# Side-chain substitutions in a minibinder against human N-alpha-acetyltransferase 80

A single tryptophan, the only one in the N-acetyltransferase domain of human N-alpha-acetyltransferase 80 as modelled here, sits in a loop of the site examined with a 94-residue minibinder. All structures and all effects on binding were computed rather than measured.

Target sequence: LTLEPVHRRPELLDACADLINDQWPRSRTSRLHSLGQSSDAFPLCLMLLSPHPTLEAAPVVVGHARLSRVLNQPQSLLVETVVVARALRGRGFGRRLMEGLEVFARARGFRKLHLTTHDQVHFYTHLGYQLGEPVQGLVFTSRRLPAT

Starting binder sequence: RSLSPPASDGIDVPLGNEEEADALVAAAMAAGAPPTLLIRRPGELRWTSVPIRPGETIRDVLRRFLRENGIDEDDEEDFALQYQPPHEYLYKRN

This is the structural model for those sequences.
């Protein structure tokens, strides 16, 4: 398993969009546009990849997470859109994904990971997350998208 | 092995027709479980989660968000909104 930014593997963009949309349906155009904005300057979309059984085939997109900066906390990241492929759940890939994010963030000097969850508090506390105060992700403030 | 947690399960809130979402907020607040509003401008890469304070309507939260981020309140109708059911904030030192 490897953890790779979606913007460094554009041939996997469609598969990543399908993975996320299986959990949270949105228009394909909107999803691809959002994933296409991934960059090393954040927000940054990471894919958990598994090699395909045949060496010639593209790797399988096992999971995804998005990293954003946190308002007024330069050493913190907000983790969002955490998903593992439905057919691959229950195999520890969620833990592998979160552990990979932690290594990725530490290598870049970030000292805290934040997230929110509706119904998975026990999963994250088992991984060492603690209840904390609200944080706000950085807002992307562009004027407008082109009409086309 | 652990299950993959689902991410946000936000519910679309059409501006100008917030009655249903405001009722959900009021019910969640009465239950002691404050919800959040997810906000995204066209062209933004992600939803921003904004906590809802006691007594606020959806429109109040949007206006507070615009003010706190230096965005003109005349632009409020450009934003997409989702109601996010009550959730917990978690963190881990890295």
């Amino acid at each position: 398993l490897t953890l790779e930014p979606v913007h460094r593997r554009p041939e996997l963009l469609d598969a990543c969009a399908d993975l996320i949309n299986d959990q949270w349906p949105r228009s394909r155009t909107s999803r691809l546009h959002s994933l296409g904005q991934s960059s090393d300057a954040f927000p940054l979309c990471l894919m958990l990849l598994s090699p395909h059984p045949t060496l010639e085939a593209a790797p399988v997109v096992v999971g995804h997470a998005r990293l954003s900066r946190v308002l007024n906390q330069p050493q913190s990241l907000l983790v969002e859109t955490v998903v593992v492929a439905r057919a691959l759940r229950g195999r520890g890939f969620g833990r592998r994904l979160m552990e990979g994010l932690e290594v990725f963030a530490r290598a870049r000097g970030f000292r805290k990971l934040h997230l929110t969850t509706h119904d998975q508090v026990h999963f994250y506390t088992h991984l060492g997350y603690q209840l904390g105060e609200p944080v706000q992700g950085l807002v992307f403030t562009s004027r407008r998208l082109p009409a086309t | 092995r652990s299950l993959s947690p689902p991410a946000s399960d936000g519910i679309d809130v059409p501006l100008g027709n917030e009655e249903e979402a405001d009722a959900l907020v009021a019910a969640a607040m009465a239950a002691g479980a404050p919800p959040t509003l997810l906000i995204r401008r066209p062209g933004e890469l992600r939803w921003t989660s904004v906590p809802i304070r006691p007594g606020e309507t959806i429109r109040d939260v949007l206006r507070r968000f615009l003010r706190e981020n230096g965005i003109d309140e005349d632009d409020e109708e450009d934003f997409a909104l989702q109601y996010q059911p009550p959730h917990e904030y978690l963190y881990k030192r890295n």

The starting design could not be placed reliably on the target. Each mutant carried substitutions in the binder, and was built from and compared with the running best.

## The binder's loops and N-terminus

The loop substitution R46L ranked about level with the start. Neither arginine nor leucine gave a dependable model of the complex, so there were no contacts to compare.

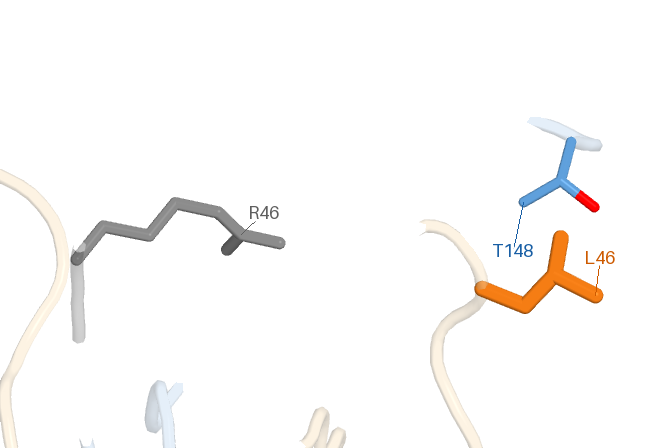
R46L near target Thr148, with the old binder overlaid on the new pose, the old side chain in gray, the new one in orange and target residues in blue. Only one of the repeated predictions is pictured each time, with dashes for its possible hydrogen bonds; the discussion ignores those that don't recur across predictions.

P5S/E44W/R93E, which altered two loop positions and the fourth strand, also left the ranking essentially unchanged. The binder's placement stayed uncertain, and the start remained the running best.

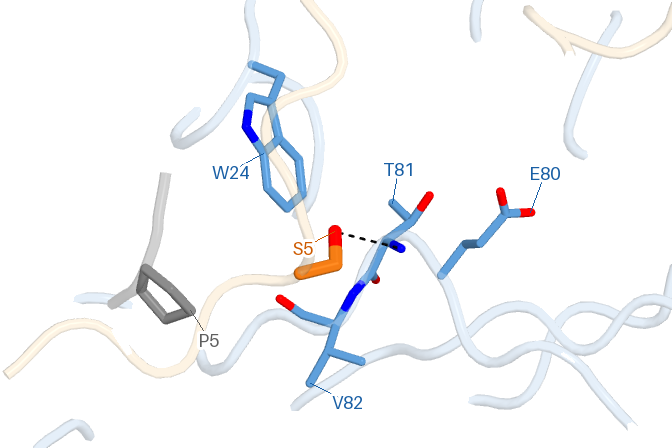
P5S beside target Trp24, Glu80, Thr81 and Val82, with the old binder overlaid on the new pose.

R1L, at the N-terminus, ranked better and became the running best. The complex now had a well-defined arrangement, in which binder Leu1 lay against target Arg89. Leucine may have helped by removing a positive side chain near that arginine while offering a nonpolar surface to its aliphatic stem.

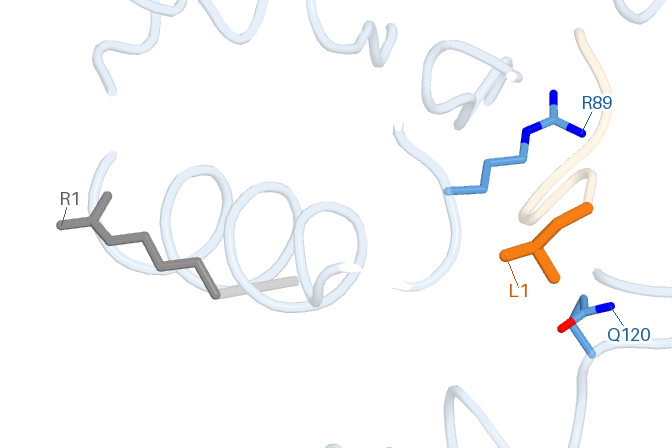
R1L with target Arg89 and Gln120, the old binder superimposed on the new pose.

The calculation disfavored L15D. Binder Leu15, in a loop, had made no consistent contact with the target, yet with aspartate the binding mode became uncertain. The contacts did not explain this loss.

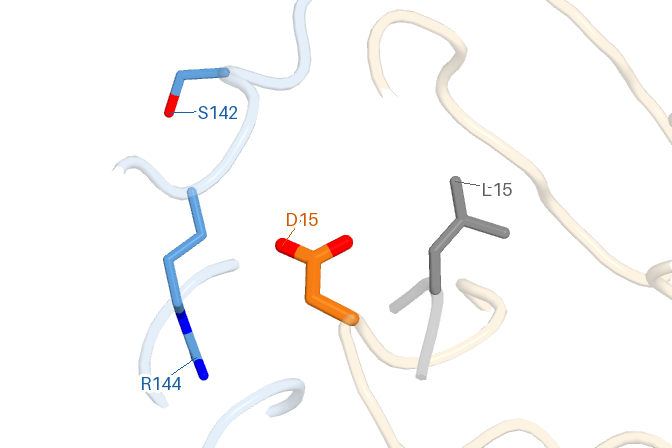
L15D near target Ser142 and Arg144, the old binder superimposed on the new pose.

## The binder's fourth strand and its surroundings

E88L ranked neither higher nor lower and was set aside. Both residues at this fourth-strand position formed a main-chain hydrogen bond with target Thr117, while packing moved from target Val121 to Leu131. The binder also shifted, exchanging contacts near its N-terminus. A bond made through the backbone may explain why such different side chains were tolerated.

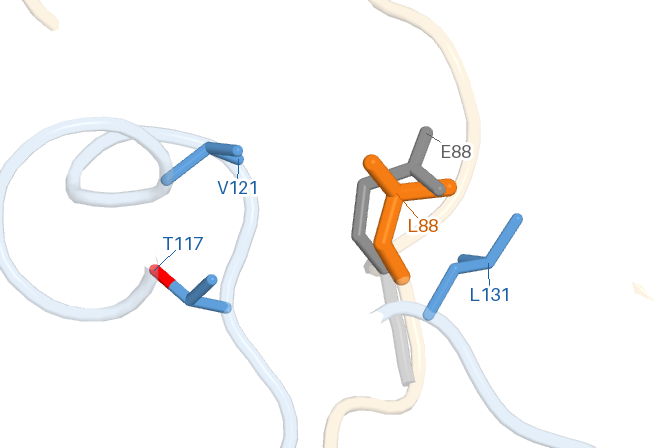
E88L among target Thr117, Val121 and Leu131.

Further along the strand, K92Y underperformed in silico. Binder Lys92 had formed a salt bridge with target Glu102, hydrogen-bonded to the backbone of Leu113 and Leu127, and rested against Gly128 and Tyr129. With tyrosine, no reliable complex emerged, plausibly because a neutral, rigid ring could not replace a flexible chain ending in a positive charge.

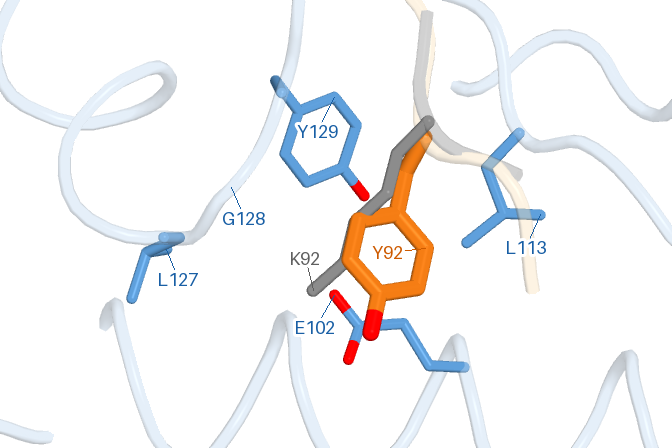
K92Y with target Glu102, Leu113, Leu127, Gly128 and Tyr129.

Q82R/H87G/E88L ranked higher, and all three substitutions were carried forward alongside R1L. In the binder's third strand, Gln82 had lacked a regular partner, whereas Arg82 formed a salt bridge with target Glu80. Gly87 gave up most of the histidine's packing against target Thr116, Thr117 and His118, and Leu88 kept the backbone bond to Thr117. The binder shifted, bringing its Pro5 to target Phe123 and Tyr124 and taking its Leu1 away from Arg89. Since E88L alone had been neutral, the new charge pair or a more flexible loop at Gly87 seemed likelier causes, though neither was isolated.

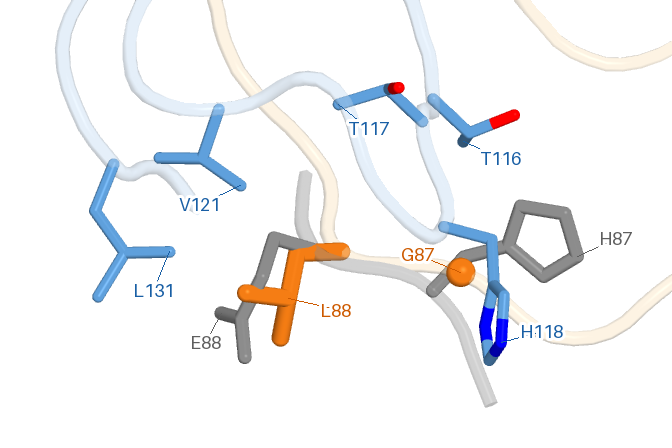
E88L and H87G beside target Thr116, Thr117, His118, Val121 and Leu131.

P42A/W47F/L88E/R93L performed about as well as the new running best and was not retained. Ala42 lost the proline's contact with target Arg143, while Phe47 preserved the backbone bond to target Gln136 and packing against Val139. Glu88 again touched target Val121, and Leu93 replaced a close approach of like charges with packing against target Lys112. Gains and losses may have cancelled, or each may have mattered little.

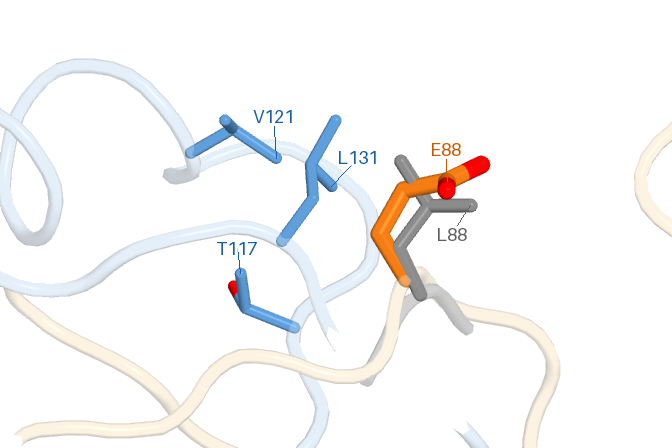
L88E with target Thr117, Val121 and Leu131.

## Around target Glu80 and the target's C-terminal loop

G10P/L15D/L24V made no appreciable difference to the rank and was not kept. Binder Pro10 met target Glu80, where glycine had had no lasting contact, and the shorter Val24 in the first helix largely withdrew from target Arg26. Binder Asp15 and Glu18 both gained salt bridges with target Arg143. L15D had been disfavored earlier, so its effect apparently depended on the surrounding sequence or pose.

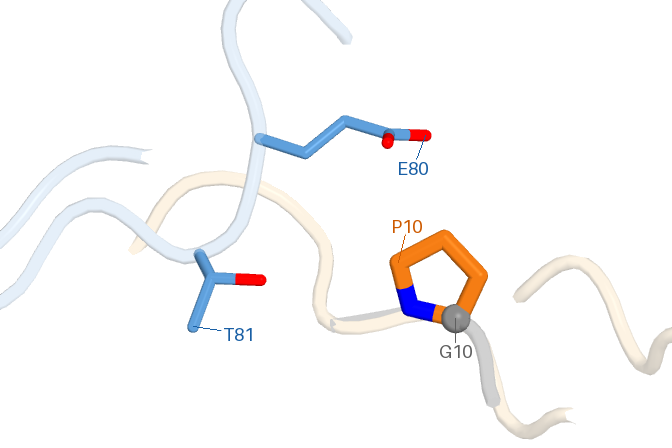
G10P, in the triple mutant, near target Glu80 and Thr81.

G10P alone likewise ranked level with the running best, which stayed in place. The loop proline again leaned on target Glu80, but binder Pro6 lost contacts with target Gln23 and Thr117, and binder Ala7 lost its backbone bond to target Thr81. These losses may have offset the added packing.

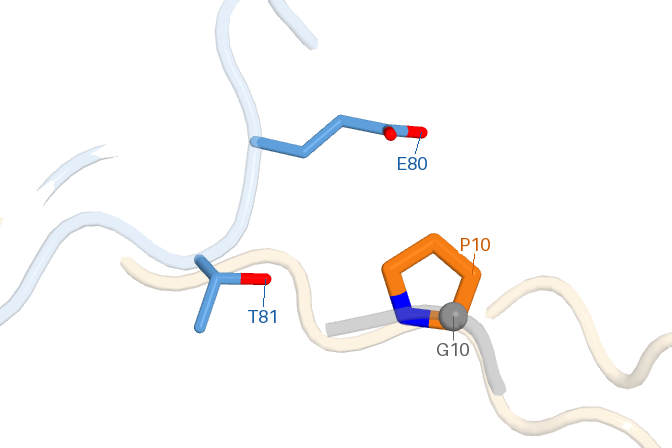
G10P, as a single substitution, near target Glu80 and Thr81.

P6I/P42E/L45M/Y89M ranked far worse, and the binder could no longer be positioned with confidence. Its Pro6 had nestled against target Gln23, Trp24 and Gln120, its Pro42 had touched Arg143, and its Leu45 had only grazed Leu71 and Thr141. Binder Tyr89 had lain across target Thr116, Glu133, Pro134 and Val135, with a backbone bond to Gly132. Losing the well-packed rings at positions 6 and 89 was a plausible cause, but the four effects could not be separated.

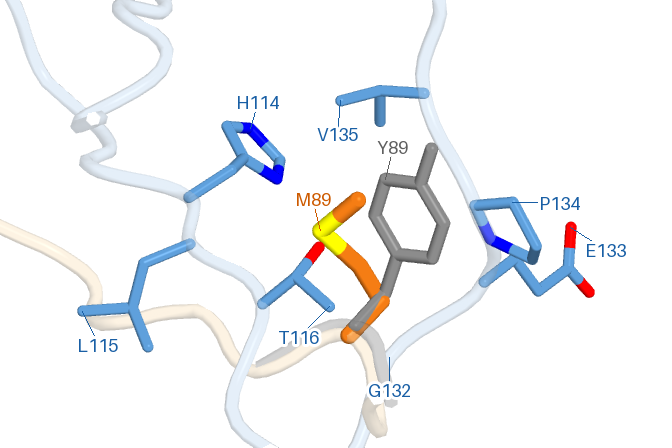
Y89M with target His114, Leu115, Thr116 and the stretch from Gly132 to Val135.

G10P/P14V/L24V/A80S was strongly favored by the calculation and became the running best. In the third strand, Ser80 hydrogen-bonded to target Thr141, where alanine, lacking a hydroxyl, had made no stable contact. Val14, unlike the proline before it, brushed target Ser142. As before, Pro10 met target Glu80 and Val24 scarcely reached target Arg26. Elsewhere, binder Arg40 bonded to the backbone of target Val139, binder Arg82 packed against that valine, and binder Leu45 settled onto target Leu71. G10P and L24V had already appeared in neutral mutants, which pointed toward A80S, P14V or the combination as the source of the gain.

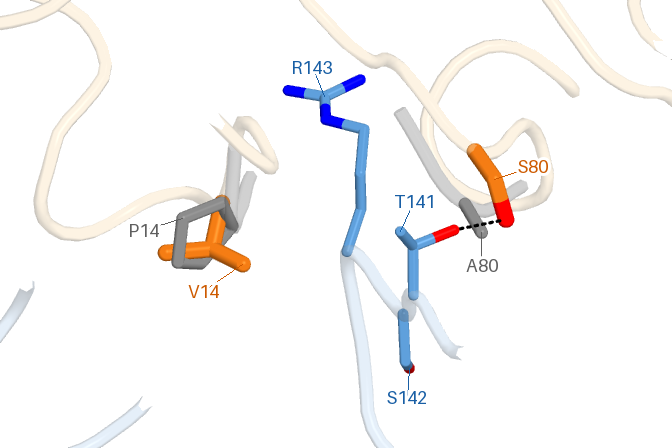
A80S and P14V alongside target Thr141, Ser142 and Arg143.

## The binder's helices and the strand interface

E18Y/E76W/K92F ranked far lower and yielded no trustworthy arrangement of the two chains. In the binder's helices, Glu18 had formed a salt bridge with target Arg143, and Glu76 had lightly touched the same residue. Binder Lys92 had still been paired with target Glu102. Neutral aromatic rings could supply neither salt bridge, and the result agreed with K92Y, although the share due to K92F was unknown.

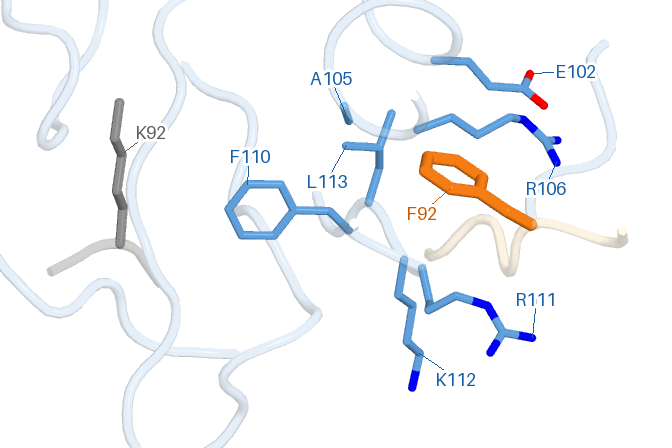
K92F near target Glu102, Ala105, Arg106 and Phe110 through Leu113, with the old binder overlaid on the new pose.

The single substitution Q84F underperformed by a wide margin in silico. Binder Gln84, in the third strand, had only skimmed target Glu80 and Thr116, whereas phenylalanine packed against Pro134, Val135 and Gln136. The binder moved, gaining contacts through its first two residues but separating its Pro5 from target Phe123 and Tyr124 and its Pro6 from Gln23. The larger ring appeared to gain local packing at the expense of the overall fit.

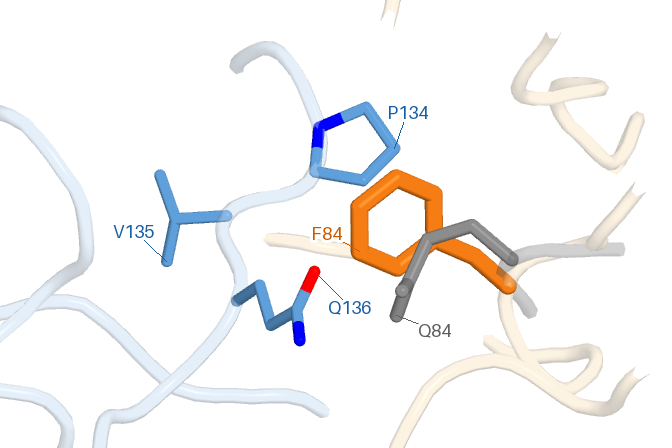
Q84F against target Pro134, Val135 and Gln136, with the old binder overlaid on the new pose.

D12Y/V13I/L90F was heavily disfavored. Tyr12 exchanged the aspartate's contact with target Thr141 for a hydrogen bond to Arg66, and Ile13 lost the valine's slight contact with target Arg143. Phe90 kept the backbone bond to target Leu115 and most of the leucine's packing, leaving Tyr124 and reaching Thr117, Val121 and Thr125. Meanwhile, binder Ser8 and Arg40 lost hydrogen bonds to the backbone of target Thr116 and Val139, respectively, and binder Leu45 left target Leu71. Added bulk may have disturbed the fit, but no one substitution could be blamed.

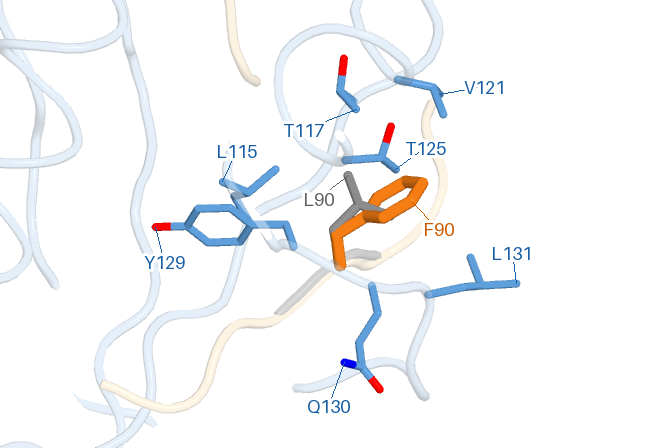
L90F among target Leu115, Thr117, Val121, Thr125, Tyr129, Gln130 and Leu131.

## The interface as a whole

The best design overall was R1L/G10P/P14V/L24V/A80S/Q82R/H87G/E88L. It ranked far better than the start and had a confidently predicted interface.

Final binder sequence: LSLSPPASDPIDVVLGNEEEADAVVAAAMAAGAPPTLLIRRPGELRWTSVPIRPGETIRDVLRRFLRENGIDEDDEEDFSLRYQPPGLYLYKRN

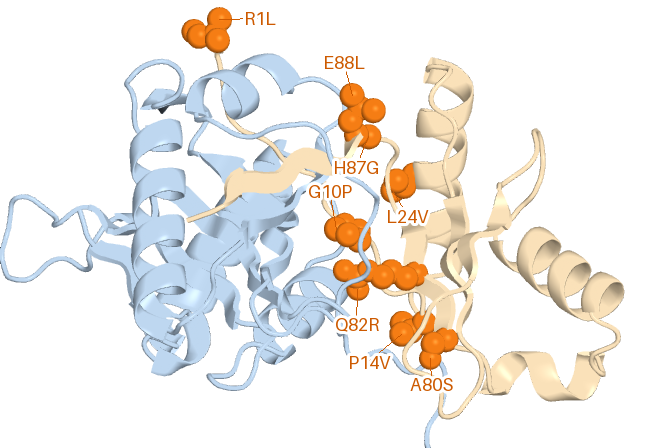
The final complex, with the target in pale blue, the binder in pale orange and side chains that differ from the start as orange spheres.

Two extended binder segments carried much of the modelled interface. Near the N-terminus, Pro5 packed against target Val82, Val84 and Phe123, and Pro6 against target Trp24. Binder Ala7 and Ser8 paired with the target backbone, and binder Asp9 formed salt bridges with target Arg26 and Arg31. At the other end, binder residues 88 to 94 combined backbone pairing with packing by Tyr89, Leu90 and Tyr91.

The predictions most clearly favored leucine over arginine at binder position 1, lysine over tyrosine at 92 opposite target Glu102, and glutamine over phenylalanine at 84. On the weaker evidence of combined substitutions, they favored arginine at 82 facing target Glu80, glycine at 87, a small hydroxyl at 80 facing target Thr141, valine at 14 and an acidic residue at 18 facing target Arg143. Position 88 accepted either glutamate or leucine. The calculation disfavored mutants that removed binder Pro6 and Tyr89 together, traded salt bridges for aromatic rings, or enlarged the side chains at positions 12, 13 and 90 together, even where the added bulk made new contacts.